# Nanobody design against a DUF695 domain-containing protein

The target was a DUF695 domain-containing protein from Gammaproteobacteria, possibly a single domain of it. The site, approached by a 119-residue nanobody, comprised a helix and neighbouring strands.

Target sequence: MLRVILFTGILLITASTHAEKRMEVLRDIINSDQWAVAEGTHNDLPLMIRFRNKLSKDSSISNHPQLIRIYWDYSPHESGMPSTDDSQSMEVFENRLVDALETDLSGVLAAAITTNGYREWVWYCVSTEVFAESLHNMPQETEPYPIEIEAESDPEWDYFFSQVRPE

Starting nanobody: QVQLVESGGGLVQAGGSLRLSCAASGSNSRVLDEGWYRQAPGKQRELVATITGGGITNYADSVKGRFTISRDNAKNTVYLQMNSLKPEDTAVYYCRHEVILGGVRIFYWGQGTQVTVSS

This is the structural model for those sequences.
């Protein structure tokens, strides 16, 4: 059973060329900062998905064809969820990366999935090269972030819309 | 930007052979470790074979002696030669490249190529 929680904000959209219109819509969605939370189970373990509920194939897919999936392994409680300390560390990482990528629309954070000892961030970026540069140049910790990064081409955002986003 | 293009899949009878190719495009990419993985319906993706930047190979027990991974550095292409194919080899085969890009380690995945082995 999925439960969805919404957070709000509204921006006006102006008409323009197809590419310019999609970029304006995407910027408005990011600026509105509207997220939903879905809770469920996967293989009898708790699963939580936090996702941008305003993204759509018609209006959000822009010049962001690169799917970047970032994995952070944590030691789960019996619930499969992270400790407060792990949650705080992952939040710092997420906020730094959002600042590095979303300010100029180099990337869009579509979702964060938490289950069974890992968190996965679902990013769509203009290129993997831009993503890597932004991650390298953003604030770092004394030790490297405990992440593994996967990249693939997904110009239609099929992973997000078909596998991650709840109905 | 690195793109992986897989080819060579198809339908083949048991005992037959196929050669998969994974060509990396996007010039100036430095590829370190490469590998082939497969996923059958209803199963988890599993490692099939790997080759390091230095040419060291490793194979899953289920394919050892039948499959050979190799690389052509001039073509930026990794191959999987599959001999003595069995119906249980039926799966979507994915290539993966480990790349260092601006000091960041990234694993690229291809879109996959279907291999179907009929009895």
């Amino acid at each position: 059973m999925l439960r969805v929680i919404l957070f709000t904000g509204i921006l006006l959209i102006t008409a323009s060329t197809h590419a310019e219109k999609r970029m304006e819509v995407l910027r408005d969605i990011i600026n509105s900062d509207q997220w939903a939370v879905a809770e469920g189970t996967h293989n009898d373990l708790p699963l939580m998905i936090r996702f941008r509920n305003k993204l759509s194939k018609d209006s959000s897919i822009s010049n962001h064809p690169q799917l970047i999936r970032i994995y952070w392994d944590y030691s789960p409680h019996e619930s499969g969820m992270p400790s407060t300390d792990d949650s705080q560390s992952m939040e710092v990482f997420e906020n730094r990366l959002v600042d590095a990528l979303e300010t100029d629309l180099s990337g869009v954070l579509a979702a964060a999935i938490t289950t069974n000892g890992y968190r996965e961030w679902v990013w769509y970026c203009v290129s993997t090269e831009v993503f890597a540069e932004s991650l390298h140049n953003m604030p770092q910790e004394t030790e490297p972030y405990p992440i593994e990064i996967e990249a693939e081409s997904d110009p239609e955002w099929d992973y997000f819309f078909s596998q991650v986003r709840p109905e | 930007q690195v793109q992986l293009v897989e080819s060579g899949g198809g339908l083949v009878q048991a005992g037959g052979s196929l050669r998969l190719s994974c060509a990396a495009s996007g010039s100036n990419s430095r590829v370190l470790d490469e590998g082939w993985y497969r996923q059958a319906p209803g199963k988890q993706r599993e490692l099939v074979a790997t080759i390091t930047g230095g040419g060291i190979t490793n194979y899953a027990d289920s394919v050892k002696g039948r499959f050979t991974i190799s690389r052509d550095n001039a073509k930026n292409t990794v191959y999987l030669q599959m001999n003595s194919l069995k119906p249980e080899d039926t799966a979507v085969y994915y290539c993966r490249h480990e790349v260092i890009l601006g000091g960041v380690r990234i694993f690229y995945w291809g879109q996959g190529t279907q291999v179907t082995v009929s009895s």

The target's helix presented Thr128, Glu129, Ala132, Leu135 and His136, and a strand ran from Glu148 to Ser153, with Gln66, Ser127 and Ile147 nearby. The nanobody initially met this surface with CDR3 and framework residues Gln1, Trp109 and Gln111. Numbering is sequential along each chain rather than by an antibody scheme, and all edits were to the nanobody. Every structure and outcome here was computed, with predicted interfaces taking the place of assays.

Variant 1. Phe107Pro, in CDR3, ranked far below the starting design. Phe107 had rested against the target's Glu148 and Glu150 and formed backbone hydrogen bonds with Ile149 and Ala151; with proline, no reliable complex was predicted. Proline lacks an amide hydrogen and restricts the backbone, so it probably disrupted this strand pairing.

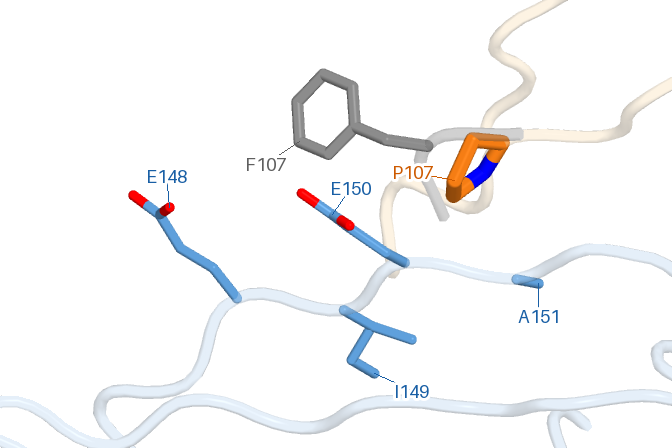
Phe107Pro beside target residues Glu148 to Ala151, with the old side chain gray, the new one orange and the target's residues blue. Here and below, any dashes link polar atoms that lie close in one sampled model; the text follows the consensus of the predictions, so the two can differ.

Variant 2. Gly53Ser in CDR2 with Ile106Leu in CDR3 ranked higher and became the best design so far. Position 53 had no lasting target contact before or after. Leu106 kept isoleucine's packing against the target's Thr128 and Ile149, and the binder's Tyr108 gained a hydrogen bond to Thr128. Leucine may have fitted better between helix and strand, though this pair could not separate the edits.

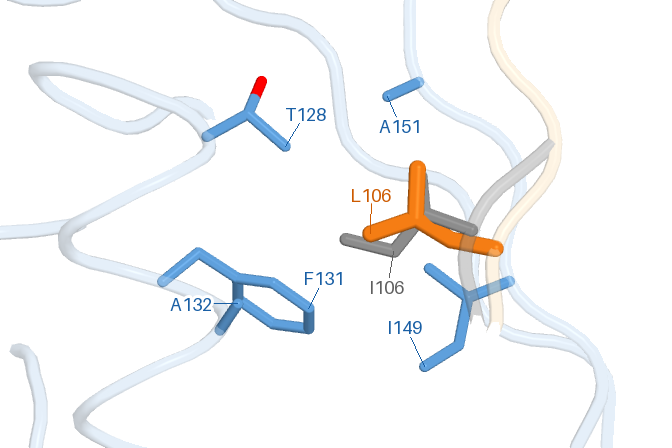
Ile106Leu among the target's Thr128, Phe131, Ala132, Ile149 and Ala151.

Variant 3. Leu101Phe with Tyr108Arg, both in CDR3, was predicted to be strongly deleterious. Phe101 retained the target's Glu129 and Ala132 but lost Thr128. Arg108 only grazed Thr128 and Ala151, where tyrosine had packed, and lost the hydrogen bond to Thr128. Framework hydrogen bonds from Gln1 to the target's Gln66 and from Gln111 to its Ser153 backbone also disappeared, suggesting a wider loosening.

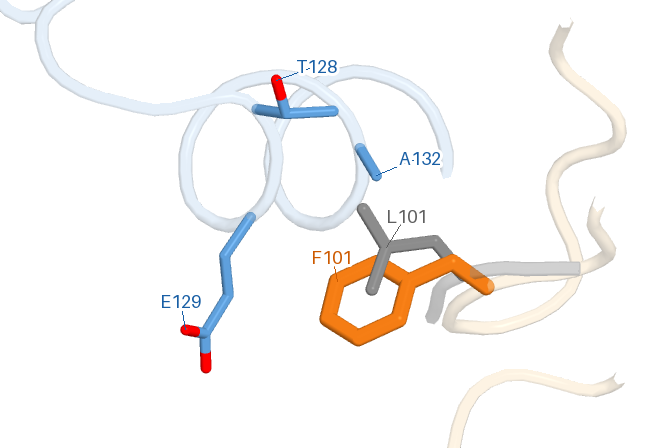
Leu101Phe beside the target's Thr128, Glu129 and Ala132.

Variant 4. Leu106Val with Phe107Ile was inferior by the score. The shorter Val106 touched the target's Ile149 but no longer Thr128, and the binder's Tyr108 lost its hydrogen bond to that threonine. Ile107 preserved the backbone pairing and Glu148 contact while adding Glu150. Reduced reach at 106 was a plausible cause, but neither edit was isolated.

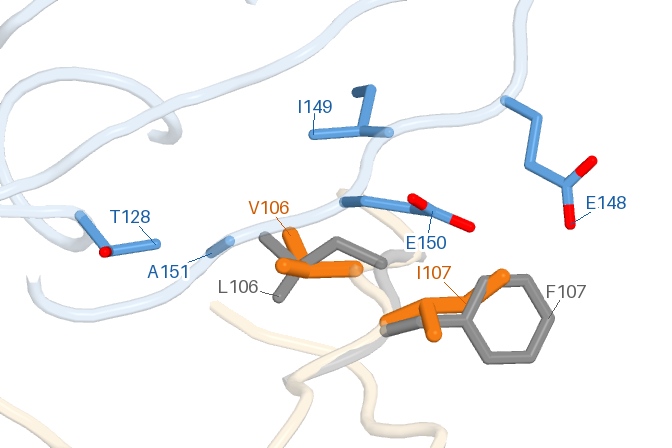
Leu106Val and Phe107Ile beside the target's Thr128 and Glu148 to Ala151.

Variant 5. Arg105Ile, in CDR3, was expected to reduce affinity. Arginine had brushed the target's Ile147, Glu148 and Ile149, whereas isoleucine brushed only Ile149, and the binder's Tyr108 lost its bond to Thr128. The positive charge may have complemented this acidic strand even without a steady salt bridge.

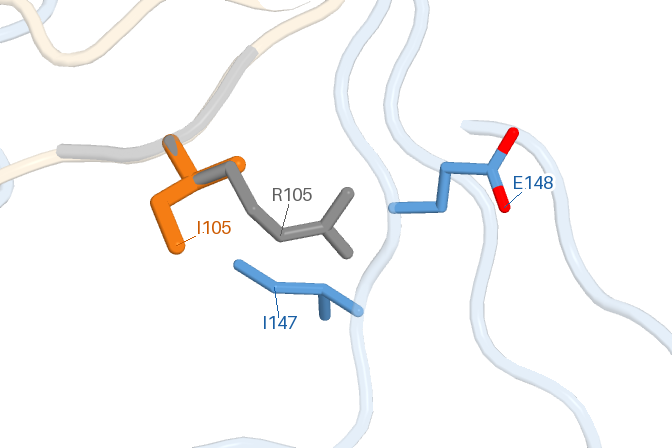
Arg105Ile near the target's Ile147 and Glu148.

Variant 6. Val104Ile, in CDR3, was predicted to be neutral, and valine was kept. Both side chains packed against Ala132, Leu135 and His136 on the target's helix. The patch apparently accommodated an extra carbon on a similarly branched residue without rewarding it.

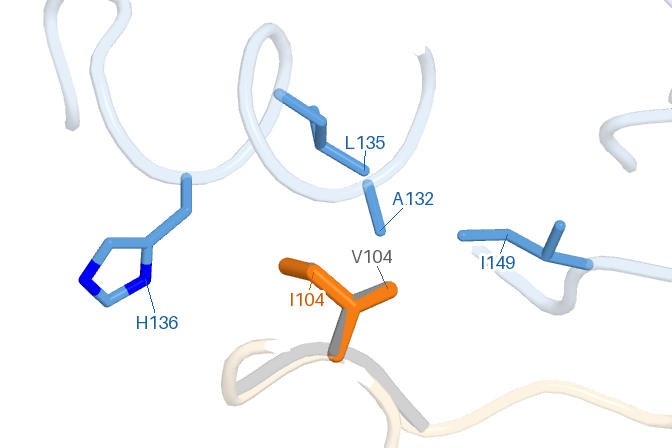
Val104Ile facing the target's Ala132, Leu135, His136 and Ile149.

Variant 7. Leu106Tyr ranked much lower than the best design so far. Leucine had nestled against the target's Thr128 and Ile149, but the tyrosine variant could not be placed with confidence. A rigid ring with a polar tip was probably too bulky for this largely nonpolar space.

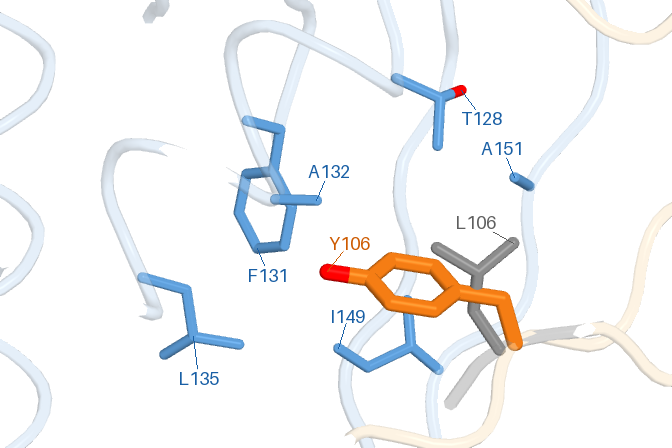
Leu106Tyr among the target's Thr128, Phe131, Leu135 and Ile149.

Variant 8. Val104Ala with Leu106Phe was expected to reduce affinity sharply. Valine's helix contacts and leucine's contacts with the target's Thr128 and Ile149 gave way to an uncertain binding mode. Alanine may have underfilled one spot while phenylalanine crowded the other; either could have been responsible.

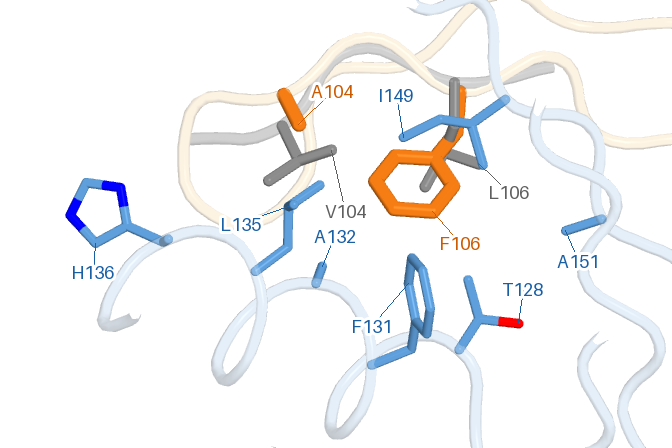
Val104Ala and Leu106Phe near the target's Thr128, Ala132, Leu135, His136 and Ile149.

Variant 9. Leu101Trp with Tyr108Leu was markedly inferior by the score. Trp101 kept all of leucine's partners, the target's Thr128, Glu129 and Ala132. Leu108 made only glancing contact with Thr128 and Ala151 and had no hydroxyl for hydrogen bonding. As in variant 3, this pointed to the missing tyrosine, although a larger residue at 101 accompanied both losses.

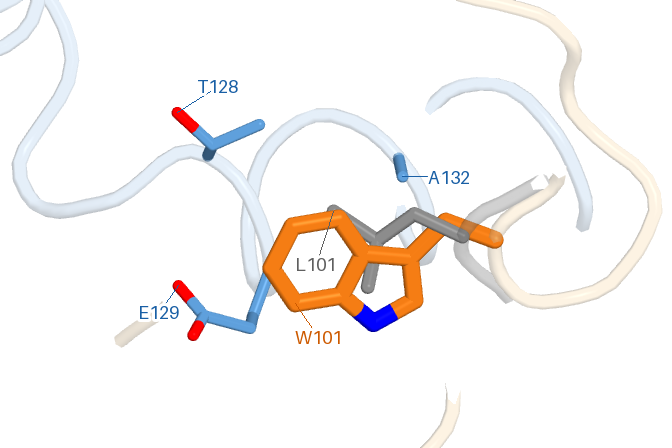
Leu101Trp against the target's Thr128, Glu129 and Ala132.

Variant 10. Leu106Tyr with Tyr108Asn ranked far lower. Both original residues had packed against the target's Thr128, and without them no dependable arrangement emerged. Tyr106 alone had already had this effect, so little could be inferred about asparagine.

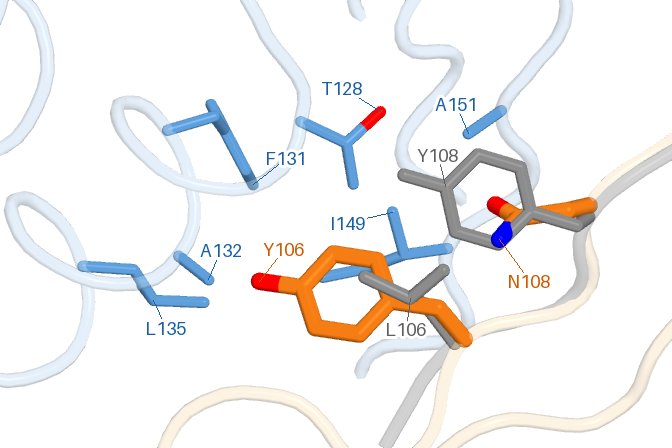
Leu106Tyr and Tyr108Asn near the target's Thr128, Ile149 and Ala151.

Variant 11. Ser29Ala in CDR1 with Phe107Tyr was predicted to be beneficial, and both edits were carried forward. Neither residue at 29 engaged the target steadily. Tyr107 kept the backbone bonds to the target's Ile149 and Ala151, while its packing shifted from Glu148 to Glu150. A hydroxyl-bearing ring may have suited these polar neighbours, but the gain belonged to the pair and came despite the binder's Tyr108 losing its bond to Thr128.

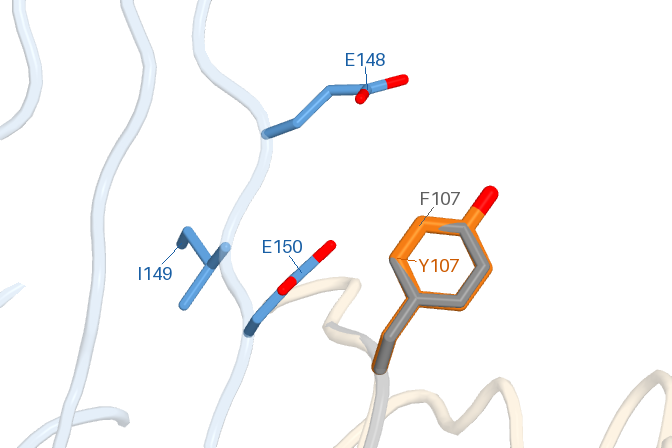
Phe107Tyr beside the target's Glu148, Ile149 and Glu150.

Variant 12. Arg105Leu ranked below the new best design so far. Arginine's light contact with the target's Glu148 vanished, leaving only a faint touch on Ile149. This second nonpolar replacement supported the idea that charge mattered here.

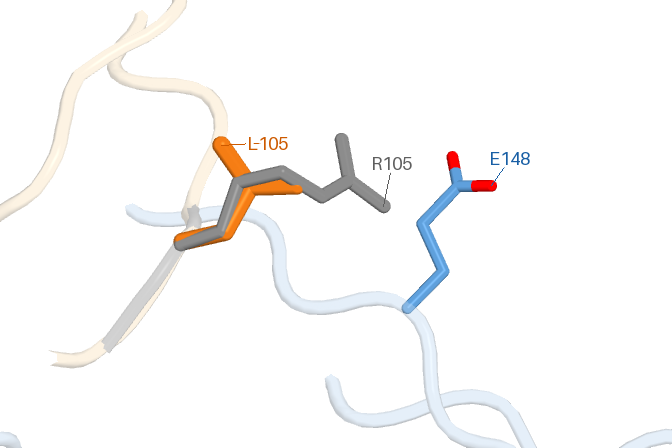
Arg105Leu near the target's Glu148.

Variant 13. Leu106Ile, a return to the starting residue, was predicted to be deleterious. Both isomers packed against the target's Thr128 and Ile149, but the binder's Gln1 lost a hydrogen bond to Thr128. Made alone, the edit showed a preference for leucine, perhaps because branching farther from the backbone fitted better.

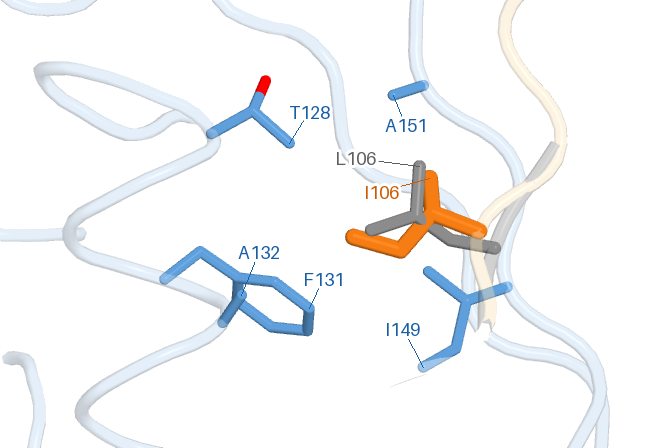
Leu106Ile among the target's Thr128, Phe131, Ala132, Ile149 and Ala151.

Variant 14. For Val104Met, a large drop in affinity was expected. Methionine touched the same target residues as valine, Ala132, Leu135 and His136, so the contacts did not explain the result. Since isoleucine had been tolerated, the position may have favored a compact, branched shape over a long, flexible one.

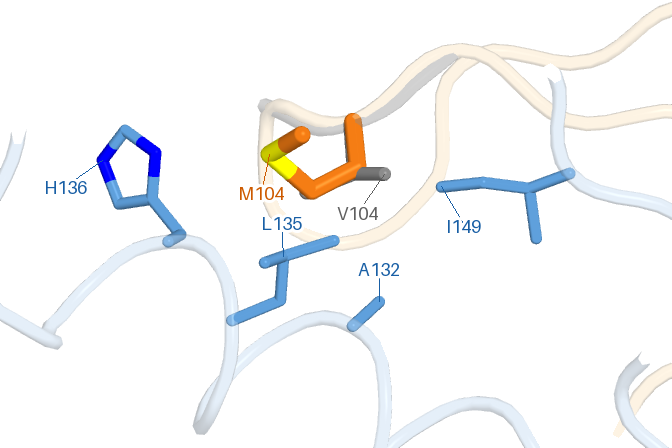
Val104Met facing the target's Ala132, Leu135, His136 and Ile149.

Variant 15. Val104Ala with Arg105Ser was greatly inferior by the score. No trustworthy complex replaced the one in which valine met the target's helix and arginine skimmed Glu148 and Ile149. Losing nonpolar bulk and positive charge together probably weakened this part of CDR3.

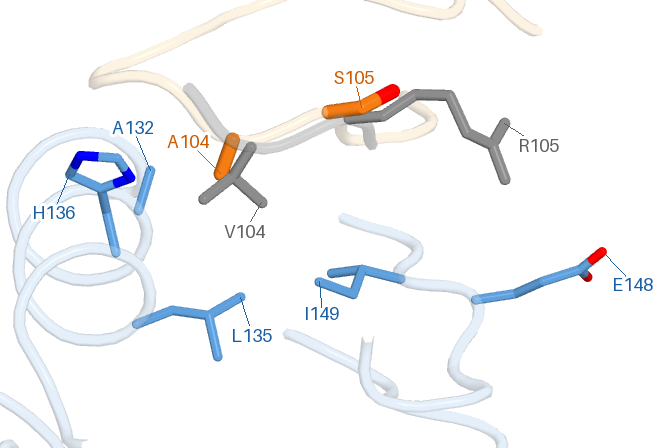
Val104Ala and Arg105Ser near the target's Ala132, Leu135, His136, Glu148 and Ile149.

Variant 16. Val99Ile, in CDR3, was expected to enhance affinity and became the best design so far. Neither residue made persistent contact with the target, leaving the gain unexplained at the interface. The larger side chain may have supported the loop from within.

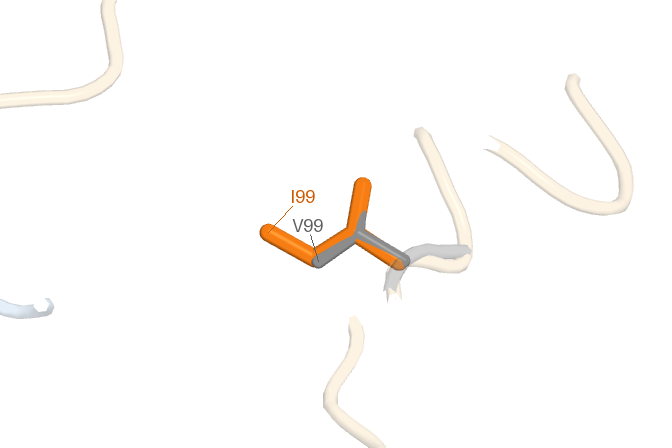
Val99Ile, with no target residue close enough to be drawn.

Variant 17. Leu101Asp with Arg105Met was predicted to be highly deleterious. Leucine had covered the target's Thr128, Glu129 and Ala132, and arginine had lain loosely along Ile147 to Ile149; the variant's placement was uncertain. Adding a negative charge near Glu129 while removing a positive one near Glu148 plausibly worked against this acidic site.

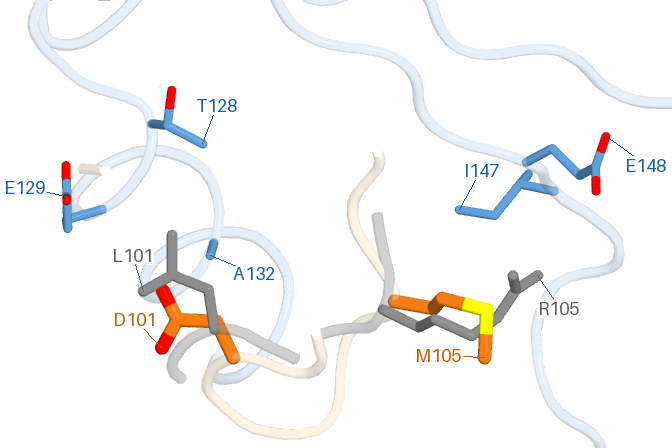
Leu101Asp and Arg105Met, laid onto the earlier design's pose, near the target's Thr128, Glu129, Ala132, Ile147 and Glu148.

The best design overall was variant 16, carrying Ser29Ala, Gly53Ser, Val99Ile, Ile106Leu and Phe107Tyr. It ranked far above the start and had a confidently predicted interface.

Final nanobody: QVQLVESGGGLVQAGGSLRLSCAASGSNARVLDEGWYRQAPGKQRELVATITSGGITNYADSVKGRFTISRDNAKNTVYLQMNSLKPEDTAVYYCRHEIILGGVRLYYWGQGTQVTVSS

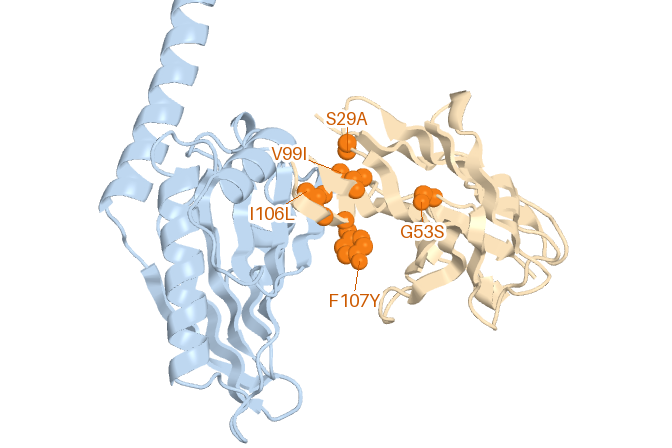
The final complex, with the target pale blue, the binder pale orange and side chains that differ from the start as orange spheres.

The predictions favored a binder that paired with the target's strand while laying aliphatic side chains against its helix. Backbone hydrogen bonds joined the binder's Tyr107 to Ile149 and Ala151, and its Trp109 to Ala151. Trp109 also bonded to the target's Glu150 and Gln111 to its Ser153 backbone, while the binder's N-terminus engaged Gln66, Thr128 and Glu129.

Among the binder's side chains, the predictions favored leucine at 106 between helix and strand, valine or isoleucine at 104 against the helix, arginine at 105 near the acidic strand, and isoleucine at 99 away from the interface. Tyrosine at 107, Leu101 on the helix and Tyr108, which finally bonded to the target's Gln66 and packed against Thr128, Ala151 and Glu152, were supported only by paired edits. The predictions argued against proline at 107, aromatic rings at 106, methionine at 104 and nonpolar residues at 105, and, less directly, against alanine at 104 or an acid at 101.